A phenylalanine on a helix, set among aliphatic side chains and ringed by acidic ones, marks the site on the target, a RidA family protein from Streptomyces. All structures and outcomes here are computed, without laboratory measurement.

Target sequence: MSSDAVRRISSGGPYEDAIGYSRAVRLPNGLVLVSGCTAADGGGPYDQAVAAFGVAFDALAQAGLGPEHVVRTRMYITHARDVDDVGRAHKELFDAVRPAASMIIVSGFVDPGMVVEVEVEAFGPVGEESA

Starting minibinder, 80 residues: RLRLLKNKKARRFAEKVVKFYEDNGIDYSVSFSGKYVVISASDGSVVIFAKKDDDVELKSYPATNEKLRRAVERALEEVR

Predicted complex (target, then binder):
Amino acid sequence: MSSDAVRRISSGGPYEDAIGYSRAVRLPNGLVLVSGCTAADGGGPYDQAVAAFGVAFDALAQAGLGPEHVVRTRMYITHARDVDDVGRAHKELFDAVRPAASMIIVSGFVDPGMVVEVEVEAFGPVGEESA
Amino acid sequence: RLRLLKNKKARRFAEKVVKFYEDNGIDYSVSFSGKYVVISASDGSVVIFAKKDDDVELKSYPATNEKLRRAVERALEEVR
């Protein structure tokens, strides 16, 4: 056993090297923190929210967790009028899970075509095979 | 209703996923939005896929439910 108790998960995106971050990190206590996710495929606020959470769920899967382990979500939106569409996406994805959640209006994102960014925190048992 | 999916591969894929839930007594709901289909189940699992021309692009599937994961992977292979 080494002192590498934190696992770092990469998605291979270009910004990870440019800014020095990971797609997600898993702590030894079972907490997983997923970096902010946006979806590149466009669409309206509902579509962007679903796609962005899908990116987050893929990162959770690489950490051995799923949507059922999500305990915290944050939804950043650029327009107050999009609250209902993004909230509906969140309800459809998380109604059985009921994480702690925030929705926050921001002035914009690095990608100018994005109107939604999401981040998740998840908690679950340390993976089946930690050795 | 899944019959409303015009994309044949997407419909077949979704039918196999919901059959798994039905065979295991798990309640589920299906939502449609643009190119996305979201299947949410009472056990907290979520399957998200996109309709792409006459194909299916899986965006998310359960990580820890091995029976469902295998069913989703098999369903994807069977419709390709």

Each round compares a binder variant with the parent sequence, the best design so far. Replacements are carried forward only where stated.

Round 1 makes G44T in the binder's third strand, where glycine grazes target Pro67, Glu68, Ala96 and Val97. Predicted affinity goes down. No reliable binding mode emerges, possibly because a side chain obstructs the strand's close approach.

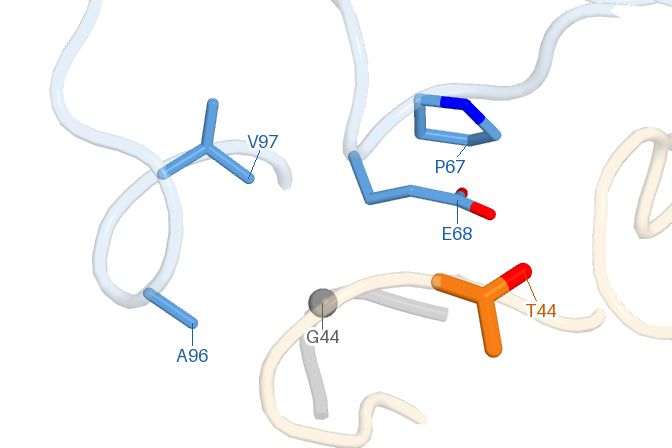
G44T overlaid on the parent pose near target Pro67, Glu68, Ala96 and Val97, with the old residue gray, the new orange and the target blue. The close-ups each come from a single predicted structure, whose polar contacts are dashed; the text follows the consensus of the predictions, so the two can differ.

Round 2 combines the loop replacements K35R and S60D. Binder Lys35 forms a salt bridge with target Asp41, and binder Ser60 rests against target Phe57. The pair compromises modelled affinity and leaves the binder's placement uncertain. A carboxylate may suit the phenyl ring poorly, but neither replacement is tested alone.

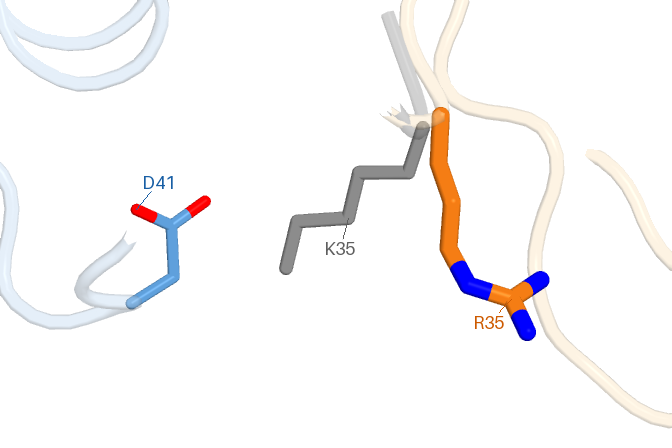
K35R overlaid on the parent pose beside target Asp41.

Round 3 introduces S33I at a loop serine that touches target Tyr46 and hydrogen-bonds to target Asp47. In silico, affinity declines, and the complex is poorly defined. Isoleucine has no hydroxyl to offer the aspartate, which may explain the loss.

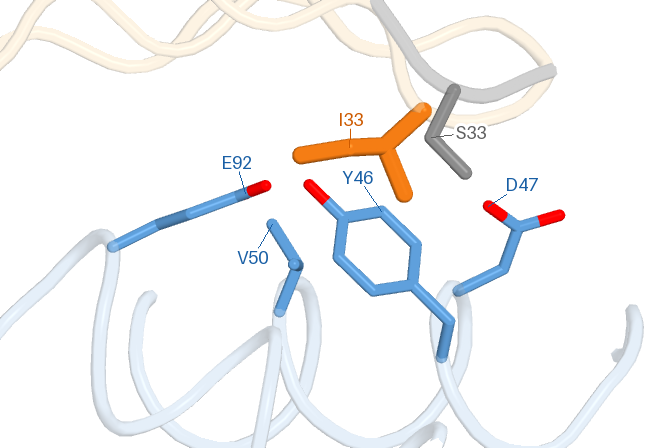
S33I overlaid on the parent pose near target Tyr46, Asp47, Val50 and Glu92.

Round 4 pairs Y36F with V38R in the second strand. Binder Tyr36 hydrogen-bonds to target Asp41 and lies against target Asp47, Val50 and Ala51, while binder Val38 brushes target Tyr46, Val50 and Leu93. Predicted affinity falls, with no dependable pose. The missing hydroxyl, a charge beside nonpolar residues, or both could be responsible.

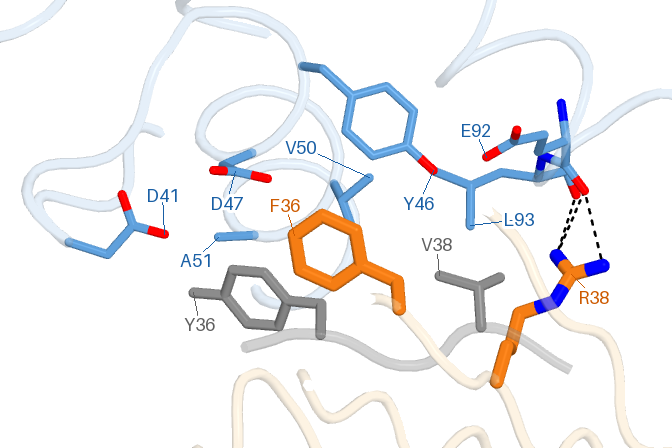
Y36F and V38R with target Asp41, Tyr46, Asp47, Val50, Ala51 and Leu93.

Round 5 makes D43T at a loop aspartate in marginal contact with target Glu68. The replacement weakens computed affinity, and the docking is uncertain. So faint a contact does not explain the result.

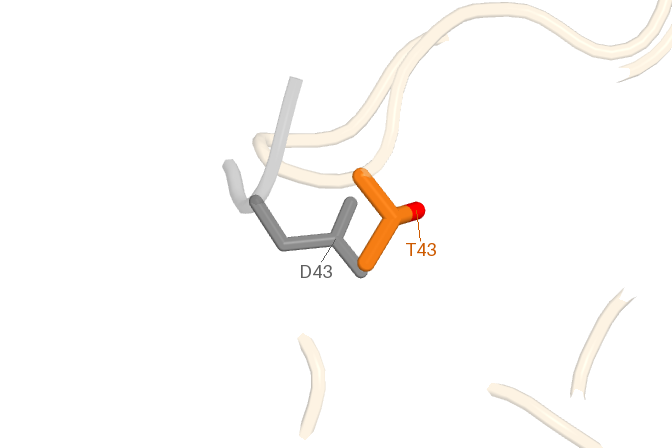
D43T overlaid on the parent pose, with no target residue near enough to draw.

Round 6 tests V46F in the third strand, where valine nestles against target Pro67 and Leu93. Modelled affinity declines relative to the parent sequence. No convincing complex forms, suggesting that the ring is too bulky for this nonpolar patch.

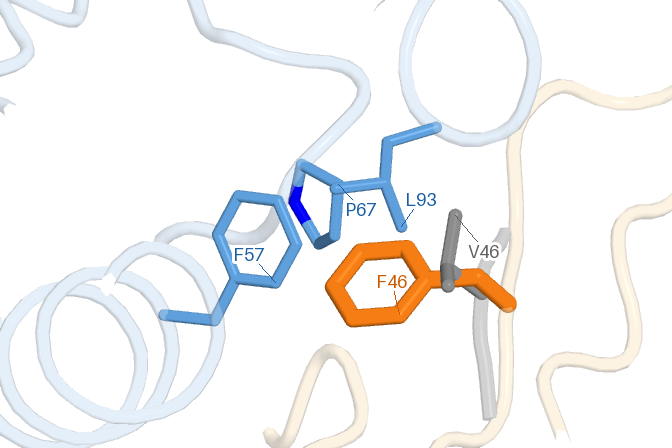
V46F overlaid on the parent pose near target Phe57, Pro67 and Leu93.

Round 7 introduces A63N at a loop alanine touching target Ala61. Predicted affinity drops, and the binder cannot be placed reliably. A larger, polar amide may fit badly where a methyl group suffices.

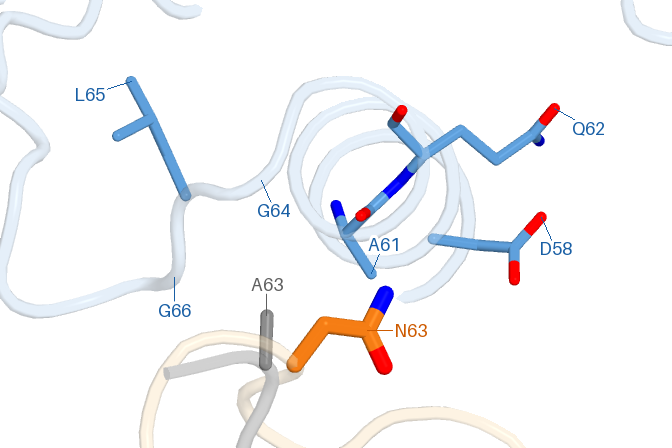
A63N overlaid on the parent pose near target Asp58, Ala61, Gln62 and Leu65.

Round 8 makes E66R in the binder's second helix, where glutamate has no persistent target contact. The replacement greatly boosts predicted affinity and enters the parent sequence. Arginine has no persistent partner either, so direct contacts do not explain the gain. Reversing the charge may improve long-range attraction to the acidic target.

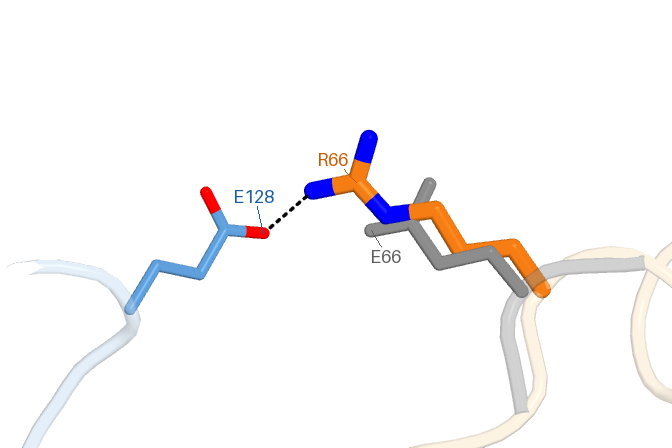
E66R with target Glu128.

Round 9 tests V38I at a valine that now sits against target Val50 and Leu93. In silico, affinity declines sharply. Isoleucine keeps both partners, but binder Ser31 loses its hydrogen bond to target Glu92. The extra carbon may nudge the sheet out of position.

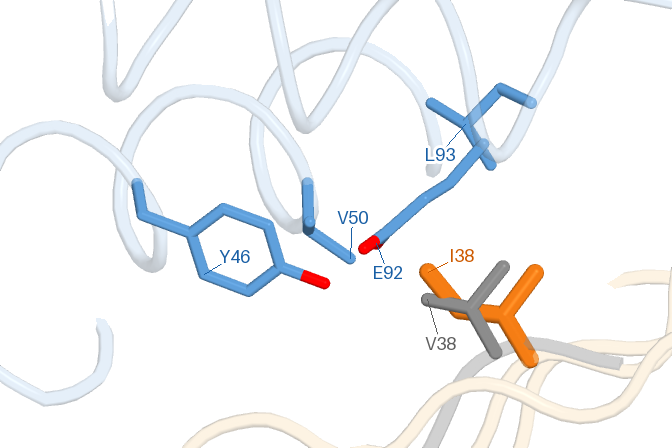
V38I with target Tyr46, Val50, Glu92 and Leu93.

Round 10 introduces S40R at a second-strand serine that hydrogen-bonds to the backbone of target Glu92. Predicted affinity goes down. Arginine retains that bond and also leans on the glutamate, while binder Ser31 loses its packing there. The long side chain seems to displace a neighbor's contact, despite its complementary charge.

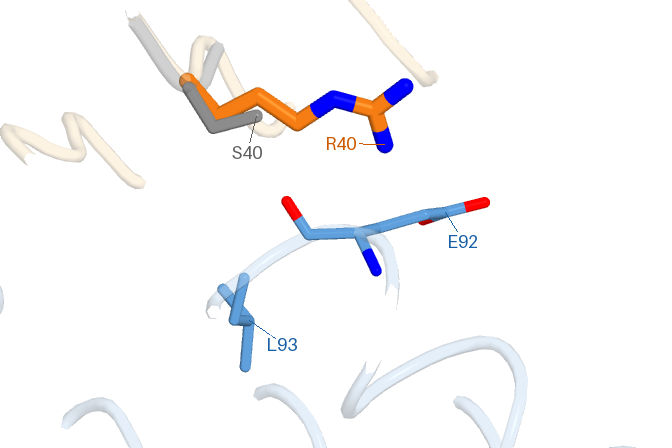
S40R with target Glu92 and Leu93.

Round 11 makes S60Y at a loop serine that now only skims target Phe57. The replacement strongly boosts modelled affinity and joins E66R in the parent sequence. Tyrosine lies against target Phe57, Asp58 and Pro67, and binder Lys59 gains contact with target Ala51. The ring probably covers nonpolar surface that neither serine nor the earlier aspartate can bury.

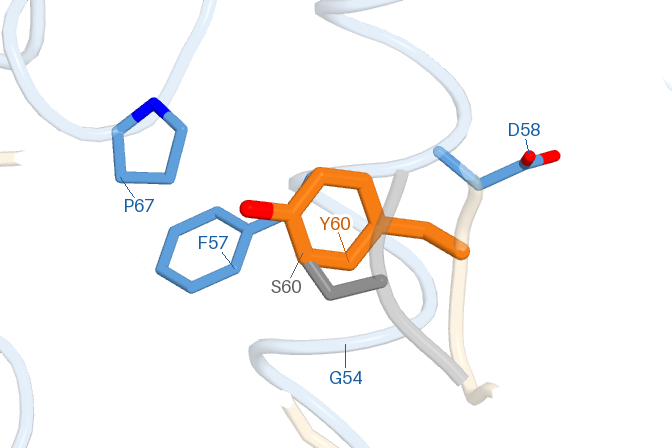
S60Y with target Gly54, Phe57, Asp58 and Pro67.

Round 12 tests A41R at a second-strand alanine lightly touching target Ala96. Computed affinity falls far below that of the parent sequence, with no trustworthy pose. The contacts offer little explanation, although arginine might disturb the binder's own packing.

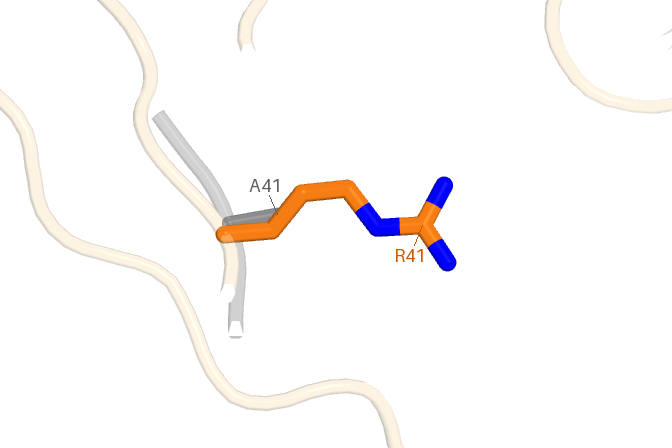
A41R overlaid on the parent pose, with no target residue near enough to draw.

Round 13 introduces P62Y at a loop proline with no lasting target contact. Predicted affinity drops steeply, and the binding mode is unresolved. No contact of the proline accounts for this, but its rigidity may shape the loop that presents binder Tyr60, Ala63 and Thr64.

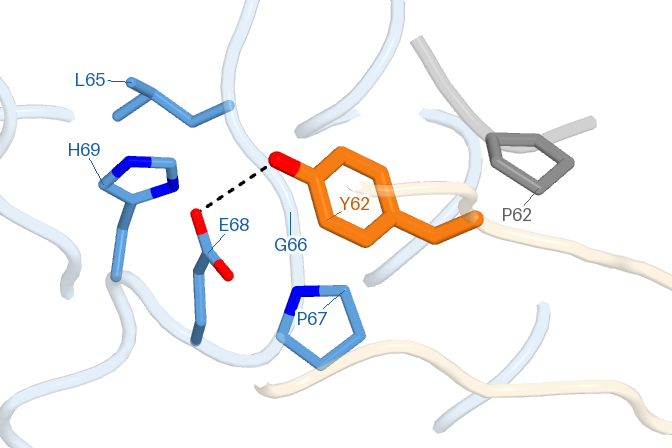
P62Y with target Leu65, Gly66, Pro67, Glu68 and His69.

Round 14 makes G44F at the glycine whose backbone now hydrogen-bonds to that of target Glu68. The replacement severely compromises modelled affinity and yields no reliable complex. As with threonine, a side chain here plausibly holds the two backbones apart.

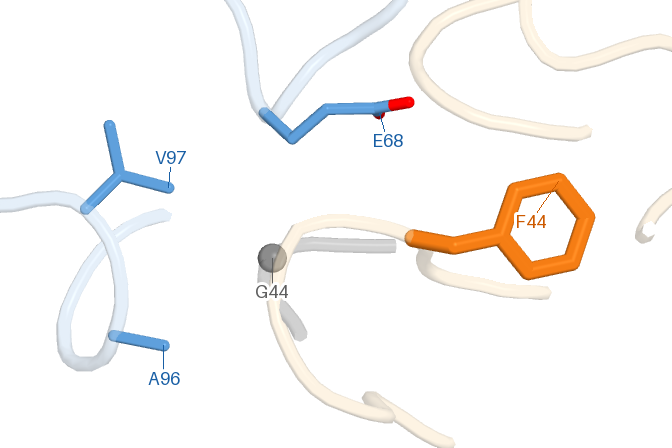
G44F overlaid on the parent pose near target Glu68, Ala96 and Val97.

Round 15 tests V46L at the valine now contacting target Phe57, Pro67 and Leu93. In silico, affinity declines. Leucine keeps these partners, but binder Ile48 loses target Val50 and binder Tyr60 loses target Asp58. Together with V46F, this suggests that added bulk here pries neighboring contacts loose.

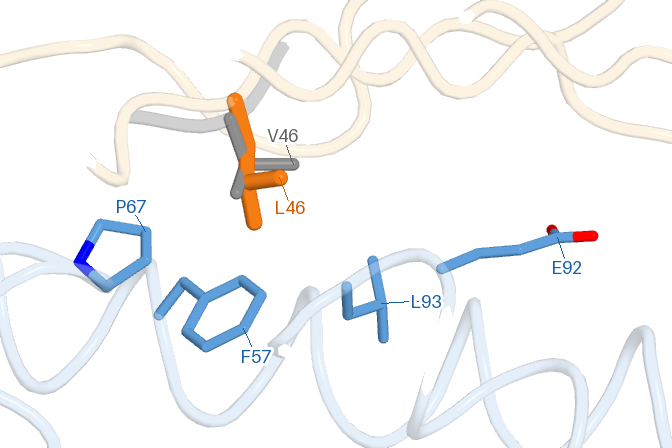
V46L with target Phe57, Pro67, Glu92 and Leu93.

Round 16 combines K35Y and Y36H. Binder Lys35 forms a salt bridge with target Asp41 and meets target Asp47 through packing and a backbone hydrogen bond, while binder Tyr36 rests on target Asp47, Val50 and Ala51. Predicted affinity goes up, and both replacements are kept.

Binder Tyr35 lies against target Asp41 and Gly42. Binder His36 preserves the old packing, adds contact with target Asp41 and hydrogen-bonds to target Asp47. Nearby, binder Ser33 trades a hydrogen bond to target Arg88 for one to target Asp47 and gains contact with target Tyr46. Binder Val38 picks up target Leu93, while binder Ser31 loses a hydrogen bond to target Tyr46. The compact, polar imidazole may seat this edge better against the aspartates, but the gain cannot be assigned to either replacement alone.

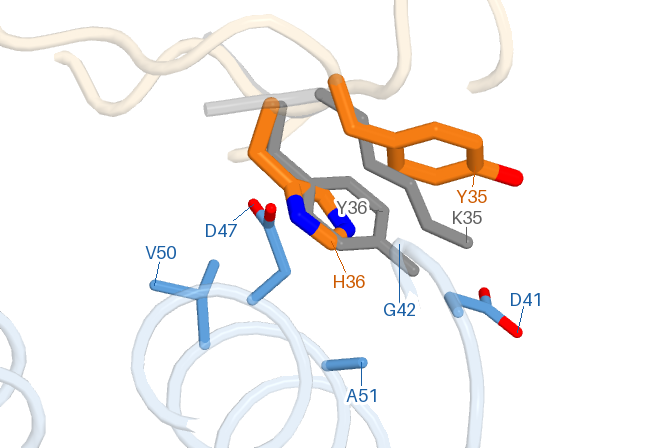
K35Y and Y36H with target Asp41, Gly42, Asp47, Val50 and Ala51.

The best design overall carries K35Y, Y36H, S60Y and E66R. Its predicted affinity is far above that of the starting design, and its interface is modelled with confidence.

Final sequence: RLRLLKNKKARRFAEKVVKFYEDNGIDYSVSFSGYHVVISASDGSVVIFAKKDDDVELKYYPATNRKLRRAVERALEEVR

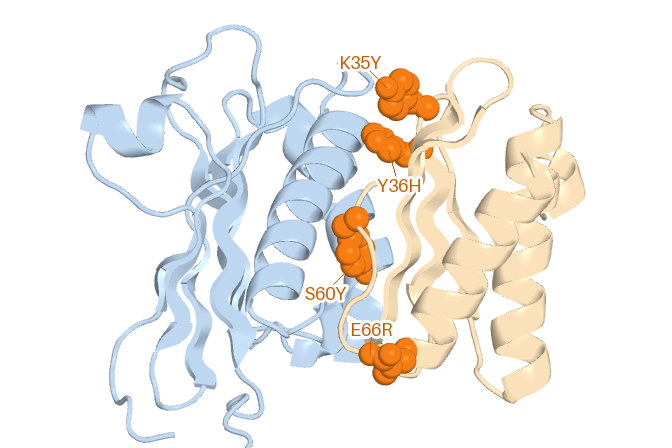
The final complex, with the target pale blue, the binder pale orange and the side chains that differ from the start as orange spheres.

The predictions favor a binder sheet with closely fitted aliphatic side chains at its center. Binder Val38, Val46 and Ile48 together cover target Val50, Phe57, Pro67 and Leu93, and an aromatic ring at binder position 60 extends that cover across target Phe57, Asp58 and Pro67.

Around this center, they favor small residues and hydrogen-bond donors. Binder Ser31 and Ser40 engage target Glu92, binder Ser33 engages target Asp47, and binder Thr64 and the Gly44 backbone engage target Glu68, while binder Ala63 fits against target Ala61. The binder pair Tyr35 and His36 suits the edge at target Asp41 and Asp47, and binder Lys59 supplies a salt bridge to target Asp41. Away from direct contact, arginine is preferred over glutamate at binder position 66, and proline over tyrosine at 62.

The predictions disfavor enlarging binder Val38 or Val46 even by one carbon, adding a side chain at Gly44, placing bulkier residues at Ser33 or Ala63, and exchanging Asp43 for threonine. Positive charge appears useful only where it fits: despite the target's acidity, arginine at binder position 40 or 41 lowers predicted affinity.